User: Which surface of the target does this binder cover? The target is a corrinoid adenosyltransferase from the Patescibacteria group, and the design is a 71-residue minibinder.

Target sequence: MVIYTRRGDKGKTSLYDPQNKQDSPVAKDSARITAIGSVDELNSHLGLVTALLEDPETKIKVKEIQSNLLRIGSILAGSKLKFSSVKTKKLEREIDRIEGSLPPLANFVLPGGSLVAANLHVARSVSRRTEREVVRLSRFMPISSGVLKYLNRLSDYLFVAAREANFKVGVKDEPWTPVKK

Starting binder: SAERRALEERLRPIAEELLEGVDETDDPGIKKAIAREILALAERYGEAFISVMKDYVDDNKIAAILALGRQ

Folding the sequences together gives this model.
């Protein structure tokens, strides 16, 4: 099963619709506040993950993601900070490294397992919502394609990191296999 | 080769830091200083360092960074 797709990698898709009356300043401010809040919530979940992690190398990588999320939050709040595409390439390399050390998957995986893996799956779910909120914000203001690509790839990283967390402690990922009679 | 691959992995953290820095700094003097460091590493390690950079940025960007370092 392919762990990530390149659909989001082809650049940002404009959601702007000039026929839509949702372009008011109030609607823009509401969308921005919601997107910033989602980034902060995701970062708090990663804070919980780092508190649970025992592996120092993984902890360093998750803390780097937390720093990148602080940078994204600042950008959404109006900072002129830039966001390097190298950050997304680093996630992709880490995904490939982890996948290379894991058994292949043939089916969907039930989210869970070890406490670390369970929390990484929660963070993955929040990351997917966070990406949707930032895409929604892009209807009202330009959002760097680097930010959008990073958030898209981040959910893929959190998935494989959850798998790695289970693998390292000997907990098998539980495939979802529908029972037929 | 195993020796080439080991060298690339030693260079990788340095390359990542410098490439992020050149992208994200606004100060032209600091950006030029970072580009000079990238150029020095490319001159010292040759294709090993260039190959690492290609994992993160395209050839046009590599050329632009190296040209900035020569100024």
């Amino acid at each position: 099963m392919v762990i990530y797709t390149r659909r989001g990698d082809k650049g940002k898709t404009s959601l702007y619709d000039p026929q839509n009356k949702q372009d008011s300043p109030v609607a823009k401010d509401s969308a921005r506040i919601t997107a910033i809040g989602s980034v902060d919530e995701l970062n708090s979940h990663l804070g919980l993950v780092t508190a649970l992690l025992e592996d120092p190398e993984t902890k360093i990588k998750v803390k780097e993601i937390q720093s990148n999320l602080l940078r994204i939050g600042s950008i959404l709040a109006g900072s002129k900070l830039k966001f390097s595409s190298v950050k997304t390439k680093k996630l992709e390399r880490e995904i490939d490294r982890i996948e290379g050390s894991l058994p292949p998957l043939a089916n969907f995986v039930l989210p869970g397992g070890s406490l670390v893996a369970a929390n990484l799956h929660v963070a993955r779910s929040v990351s997917r919502r966070t990406e949707r909120e930032v895409v929604r914000l892009s209807r009202f203001m330009p959002i760097s394609s680097g930010v959008l690509k990073y958030l898209n790839r981040l959910s893929d990283y959190l998935f494989v990191a959850a798998r790695e967390a289970n693998f390292k402690v000997g907990v098998k990922d539980e495939p979802w296999t529908p029972v037929k009679k | 080769s195993a020796e080439r691959r080991a060298l690339e992995e030693r260079l990788r953290p340095i390359a990542e830091e410098l490439l992020e820095g050149v992208d994200e700094t606004d100060d032209p003097g600091i950006k030029k200083a970072i580009a000079r460091e990238i150029l020095a590493l490319a001159e010292r390690y040759g294709e090993a360092f260039i190959s690492v950079m290609k994992d993160y940025v395209d050839d046009n960007k590599i050329a632009a960074i190296l040209a900035l370092g020569r100024q």

Model: It covers a patch rich in lysine and arginine. A target loop carrying K82, F83 and S84 leads into a helix carrying S85, V86, K87, K89, K90 and R93, with the helical residues E64 and R71 alongside. The binder meets it mainly through helix 1, the following loop, and D55 and Y56 of helix 3.

Every structure and outcome here is computed, with nothing measured in an experiment. Each candidate is made from the best design so far, the incumbent, and compared with it.

User: Is R to K at position 44 an improvement over the starting binder?

Model: Yes, it is a predicted improvement. This position is in the binder's helix 2, and neither arginine nor lysine makes a lasting contact with the target. The swap keeps the positive charge on a smaller end group, but the contacts don't explain the gain. This candidate becomes the incumbent, so K44 carries forward.

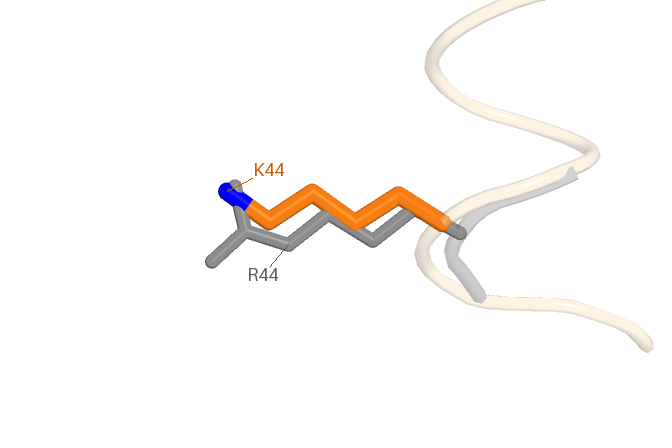
R to K at binder position 44, with the old side chain gray and the new one orange; target residues, blue in close-ups, are too distant to appear. Dashes in these pictures mark polar contacts in a single prediction; a bond that most other predictions lack is treated as absent in the text.

User: What does R to D at position 12 do to affinity?

Model: It lowers predicted affinity sharply. The binder's R12, in helix 1, lies against the target's R93 although both are positive. Aspartate turns that pairing into a salt bridge, which looks attractive on paper. Elsewhere, though, the binder's Y56 loses its packing with target K89 and K90, and the binder's E20 trades packing with S84 for K87. Arginines can stack their flat ends despite their charge, so R12 may help seat the binder in a way that short aspartate cannot.

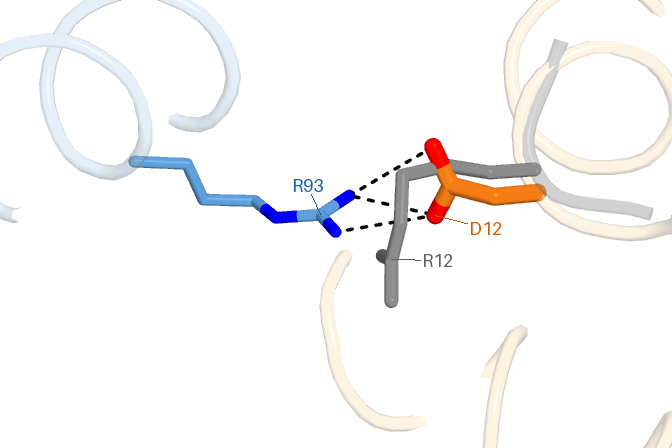
R to D at binder position 12, beside the target's R93.

User: What verdict would you give E to N at position 24?

Model: Unfavourable; modelled binding goes down a long way. The binder's E24, at the end of helix 1, forms salt bridges with target R71 and K87, rests against R71, K82 and S84, and hydrogen bonds to the S84 backbone. Asparagine keeps only the backbone bond. It is neutral and one carbon shorter, so it probably lacks both the charge and the reach that this site suits.

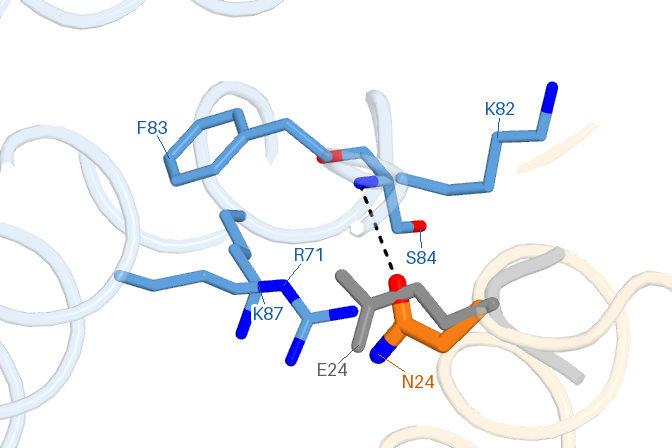
E to N at binder position 24, with target R71, K82, F83, S84 and K87.

User: I'm thinking about E to V at position 20. Is it worth it?

Model: Probably not; binding is predicted to fall. The binder's E20, in helix 1, sits against target S84 and V86 and forms salt bridges with K87 and K90, while lying near the negative E64. Valine removes that like-charge pairing and fits against S84, V86 and K87, but gives up the salt bridges. Attraction to the lysines seems to outweigh any repulsion from E64.

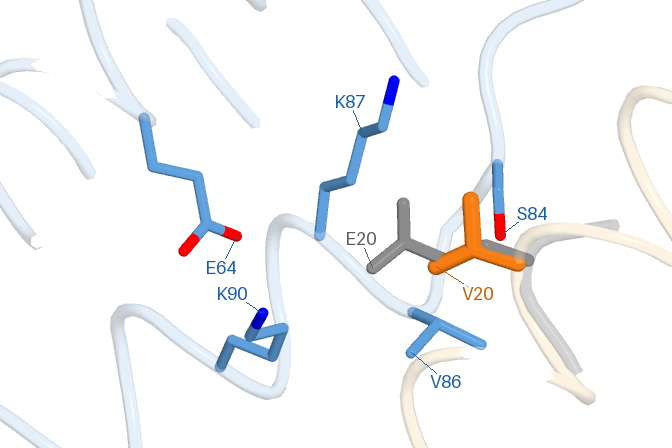
E to V at binder position 20, with target E64, S84, V86, K87 and K90.

User: True or false: R to K at position 12 would outperform the incumbent.

Model: False, it is expected to underperform by a wide margin. The incumbent's R12 leans on target R93, whereas the lysine candidate has no reliably predicted placement, so its contacts can't be read. Positive charge alone appears insufficient. Since aspartate also does poorly, a reasonable inference is that arginine's broad, flat guanidinium group is what matters.

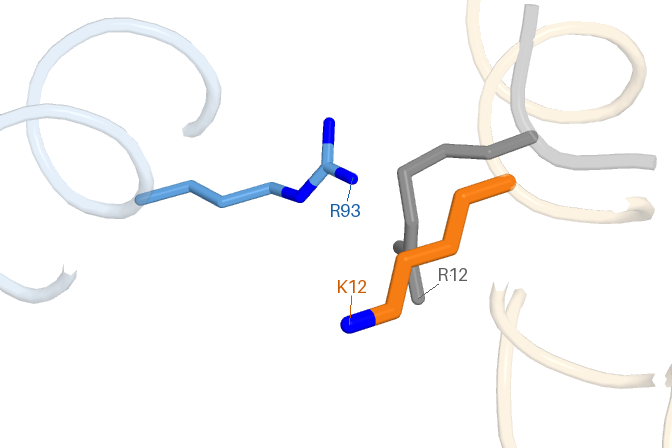
R to K at binder position 12, next to the target's R93.

User: Does E to Q at position 24 improve on the incumbent?

Model: No, it's a step backward in predicted binding. Glutamine matches glutamate's length and retains the packing with target R71 and S84, along with the bond to the S84 backbone. The salt bridges to R71 and K87 go, as does the packing with K82. The loss is smaller than with asparagine, which suggests that reach and negative charge each contribute.

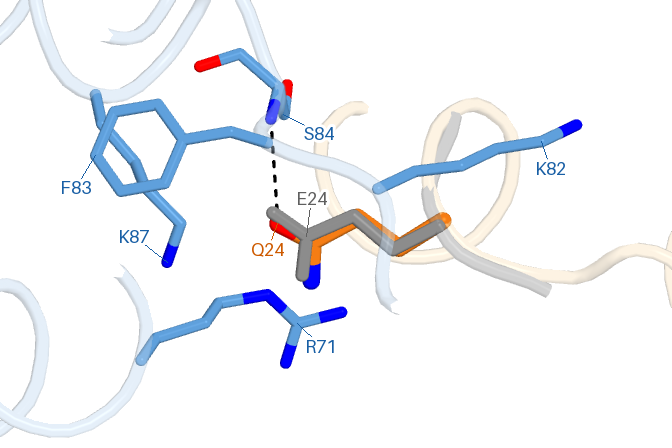
E to Q at binder position 24, among target R71, K82, F83, S84 and K87.

User: How does D to R at position 23 affect affinity?

Model: It lowers computed affinity steeply. The binder's D23, late in helix 1, nestles against target S84 and hydrogen bonds to it. With arginine, the binder's placement is too uncertain to assign contacts. A long positive side chain is plausibly a poor replacement for a compact hydrogen bond acceptor, especially near the target's K87.

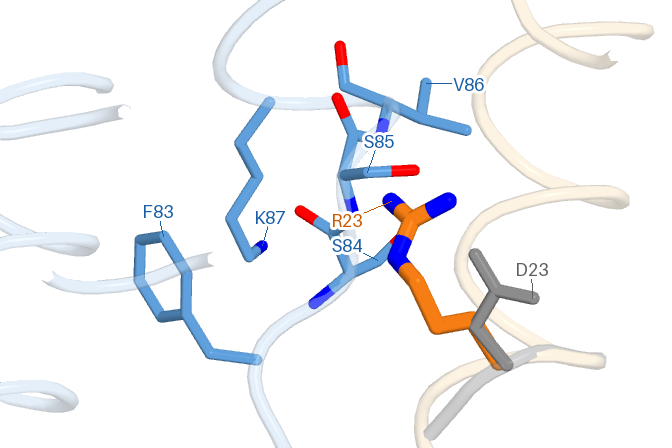
D to R at binder position 23, overlaid on the incumbent's pose, with target F83, S84, S85, V86 and K87.

User: What is your verdict on E to R at position 20?

Model: Strongly unfavourable; predicted binding drops far. The incumbent's E20 pairs with target K87 and K90, while this candidate yields no trustworthy bound arrangement. Reversing the charge would be expected to repel those lysines, whatever attraction the target's E64 offers. That fits the milder loss with valine, which removes the charge without reversing it.

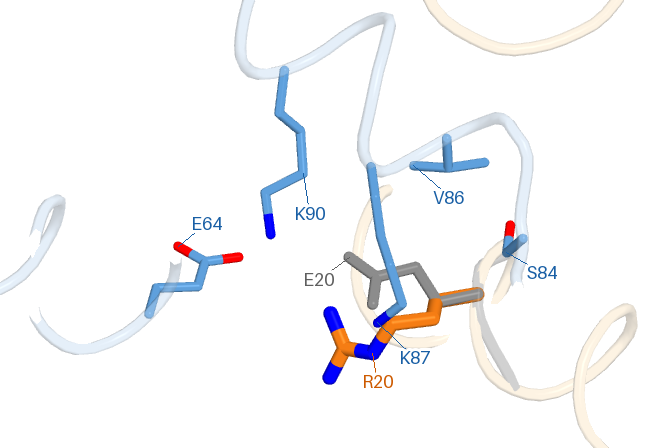
E to R at binder position 20, overlaid on the incumbent's pose, with target E64, S84, V86, K87 and K90.

User: Would E to Q at position 16 be worth making?

Model: Probably not; a large fall in binding is predicted. In the incumbent, E16 of helix 1 lies along target K90 and forms a salt bridge with it. Glutamine stays against K90 but cannot supply the charge. The binder's R12 also loses its packing with target R93, and Y56 with target K89, so the salt bridge may help hold neighbouring contacts in place.

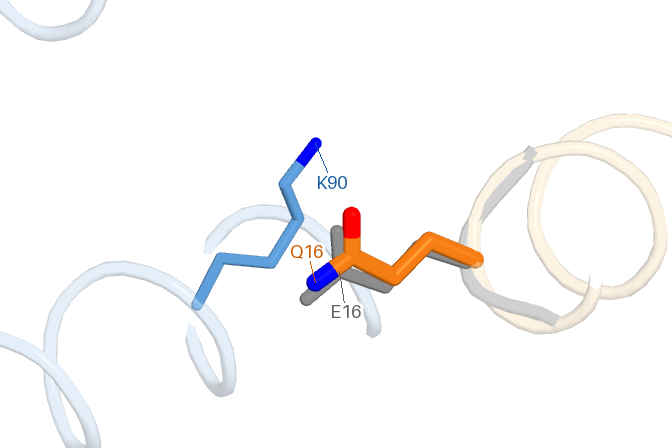
E to Q at binder position 16, beside the target's K90.

User: True or false: V to L at position 57 would beat the incumbent.

Model: False, it is predicted to bind less well. The binder's V57, in the loop after helix 3, only grazes target V86. Leucine brushes both S85 and V86, while the adjacent binder residue Y56 loses its packing with target K90. The larger side chain may nudge the tyrosine without adding a substantial contact of its own.

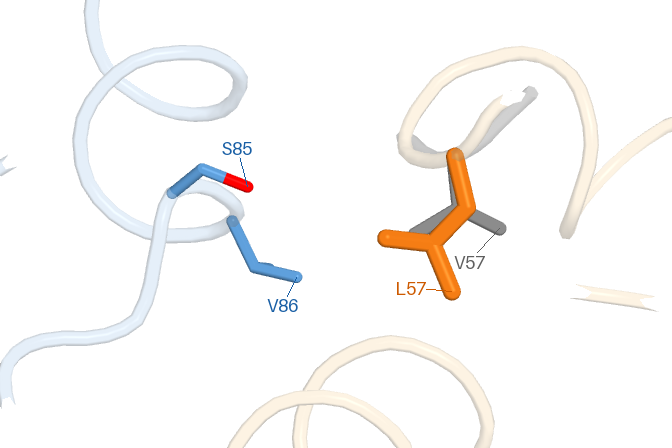
V to L at binder position 57, with target S85 and V86.

User: Is E to D at position 16 an improvement?

Model: No, it's a big step backward in modelled binding. Like glutamate, aspartate lies against target K90 and forms a salt bridge with it, so the contacts don't account for the drop. Perhaps the shorter side chain reaches the lysine only with poorer geometry. Keeping a charge and its partner does not guarantee an equivalent interface.

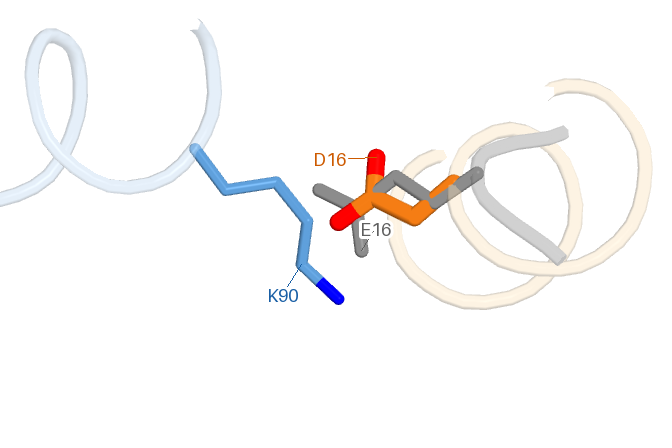
E to D at binder position 16, next to the target's K90.

User: What does E to A at position 3 do to affinity?

Model: It raises predicted affinity. Position 3 is near the start of the binder's helix 1, and neither residue consistently touches the target. Alanine generally favours helices and might steady this one, but that is conjecture, as no contact explains the gain. This candidate becomes the incumbent, carrying both A3 and K44 forward.

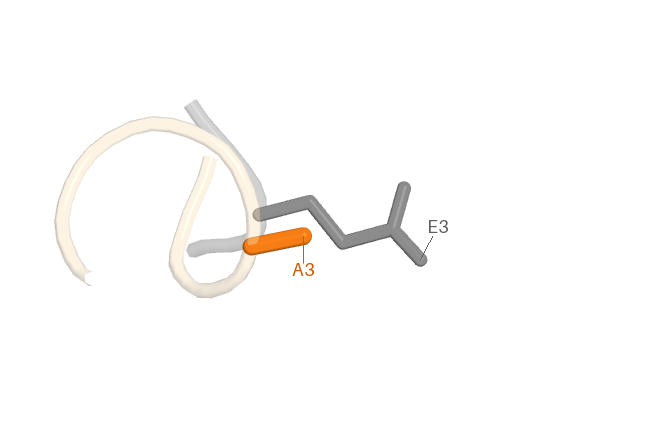
E to A at binder position 3, with no target residue near enough to draw.

User: How would you judge A to S at position 64 of the binder?

Model: Neutral; predicted binding is about flat. The position is in helix 4, where neither alanine nor serine has a persistent target contact. Adding a small hydroxyl group there seems to matter little, and the incumbent keeps its alanine.

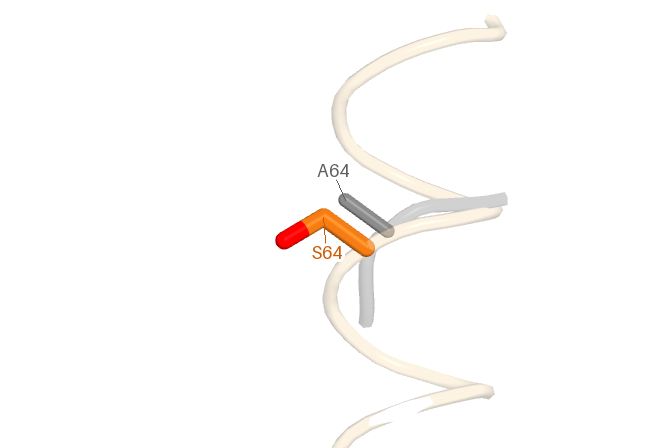
A to S at binder position 64, with no target residue close enough to show.

User: What about E to L at position 16? Is that worthwhile?

Model: Probably not; binding is expected to weaken. Leucine still rests against target K90, but the salt bridge disappears, and so does the packing between binder R12 and target R93. The loss is smaller than with glutamine or aspartate, perhaps because leucine suits the hydrocarbon stretch of the lysine. Together, these swaps suggest that both fit and charge count, and that glutamate combines them best.

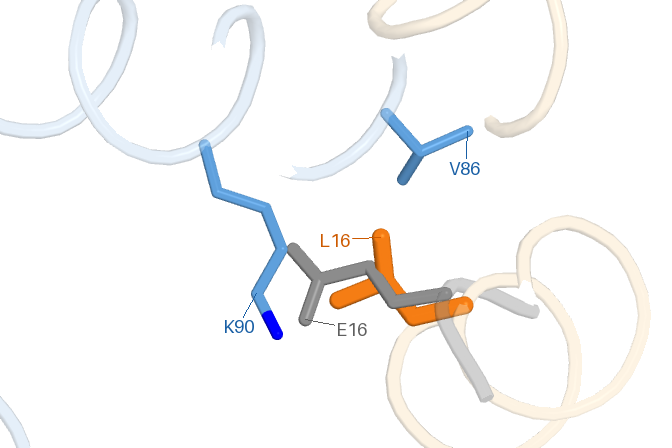
E to L at binder position 16, with target V86 and K90.

User: True or false: D to P at position 59 would outperform the incumbent.

Model: False, its predicted binding is far worse. The binder's D59, early in helix 4, has no stable target contact, and the proline candidate cannot be placed on the target with confidence. Proline restricts the backbone and lacks an amide hydrogen, so it may distort the region around binder D55 and Y56, though no contact establishes that.

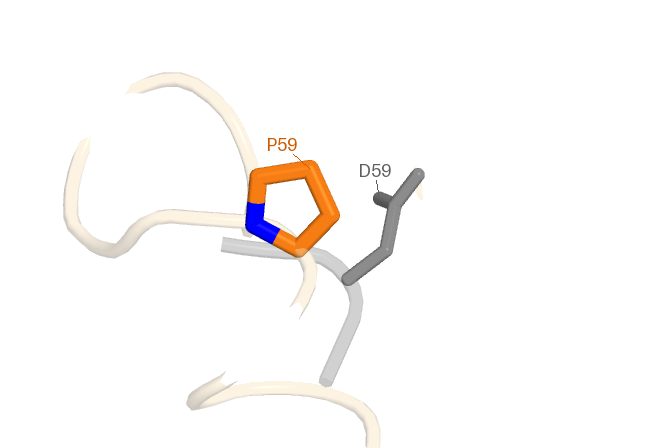
D to P at binder position 59, with no target residue within drawing range.

User: Is R to S at position 12 an improvement over the incumbent?

Model: No, it's a large predicted setback. Where arginine lies against target R93, the small serine hardly reaches it. Removing the like-charge pairing evidently does not make up for that. Negative, positive and neutral replacements all fare badly, supporting the inference that arginine's size and shape matter here.

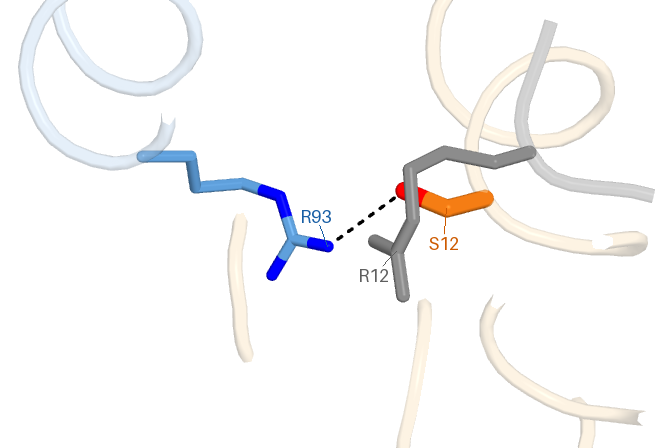
R to S at binder position 12, alongside the target's R93.

User: Which design comes out best overall?

Model: The one with R to K at position 44 and E to A at position 3. Its predicted binding is far better than the starting binder's, and its interface is modelled with confidence, although neither changed residue keeps steady contact with the target.

Final binder: SAARRALEERLRPIAEELLEGVDETDDPGIKKAIAREILALAEKYGEAFISVMKDYVDDNKIAAILALGRQ

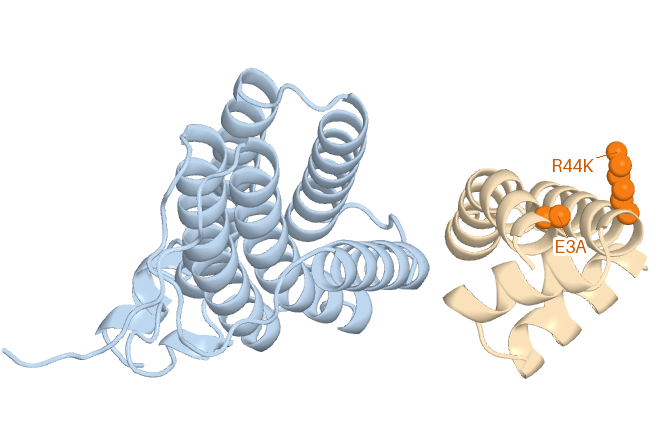
The whole final complex, with the target pale blue, the binder pale orange, and the changed side chains A3 and K44 as orange spheres.

User: So what does this target want from a binder?

Model: The predictions favour an acidic helix face with enough reach to meet the target's positive side chains. That means binder glutamates at 16 for target K90, at 20 for K87 and K90, and at 24 for R71, K87 and the S84 backbone. They also favour keeping aspartate at 23 to hydrogen bond with target S84, and arginine at 12 to lie against R93 despite the shared charge.

The final model adds salt bridges from binder D26 to target K82 and from binder D55 to target R93, while binder Y56 rests against target V86, K89 and R93. No swap tests those positions directly.

The predicted gains come from outside this contact set, so the computed results favour preserving it while exploring elsewhere. They argue against shortening or neutralising the glutamates at 16 and 24, removing the charge at 20, putting arginine at 20 or 23, replacing R12, enlarging V57 to leucine, or introducing proline at 59.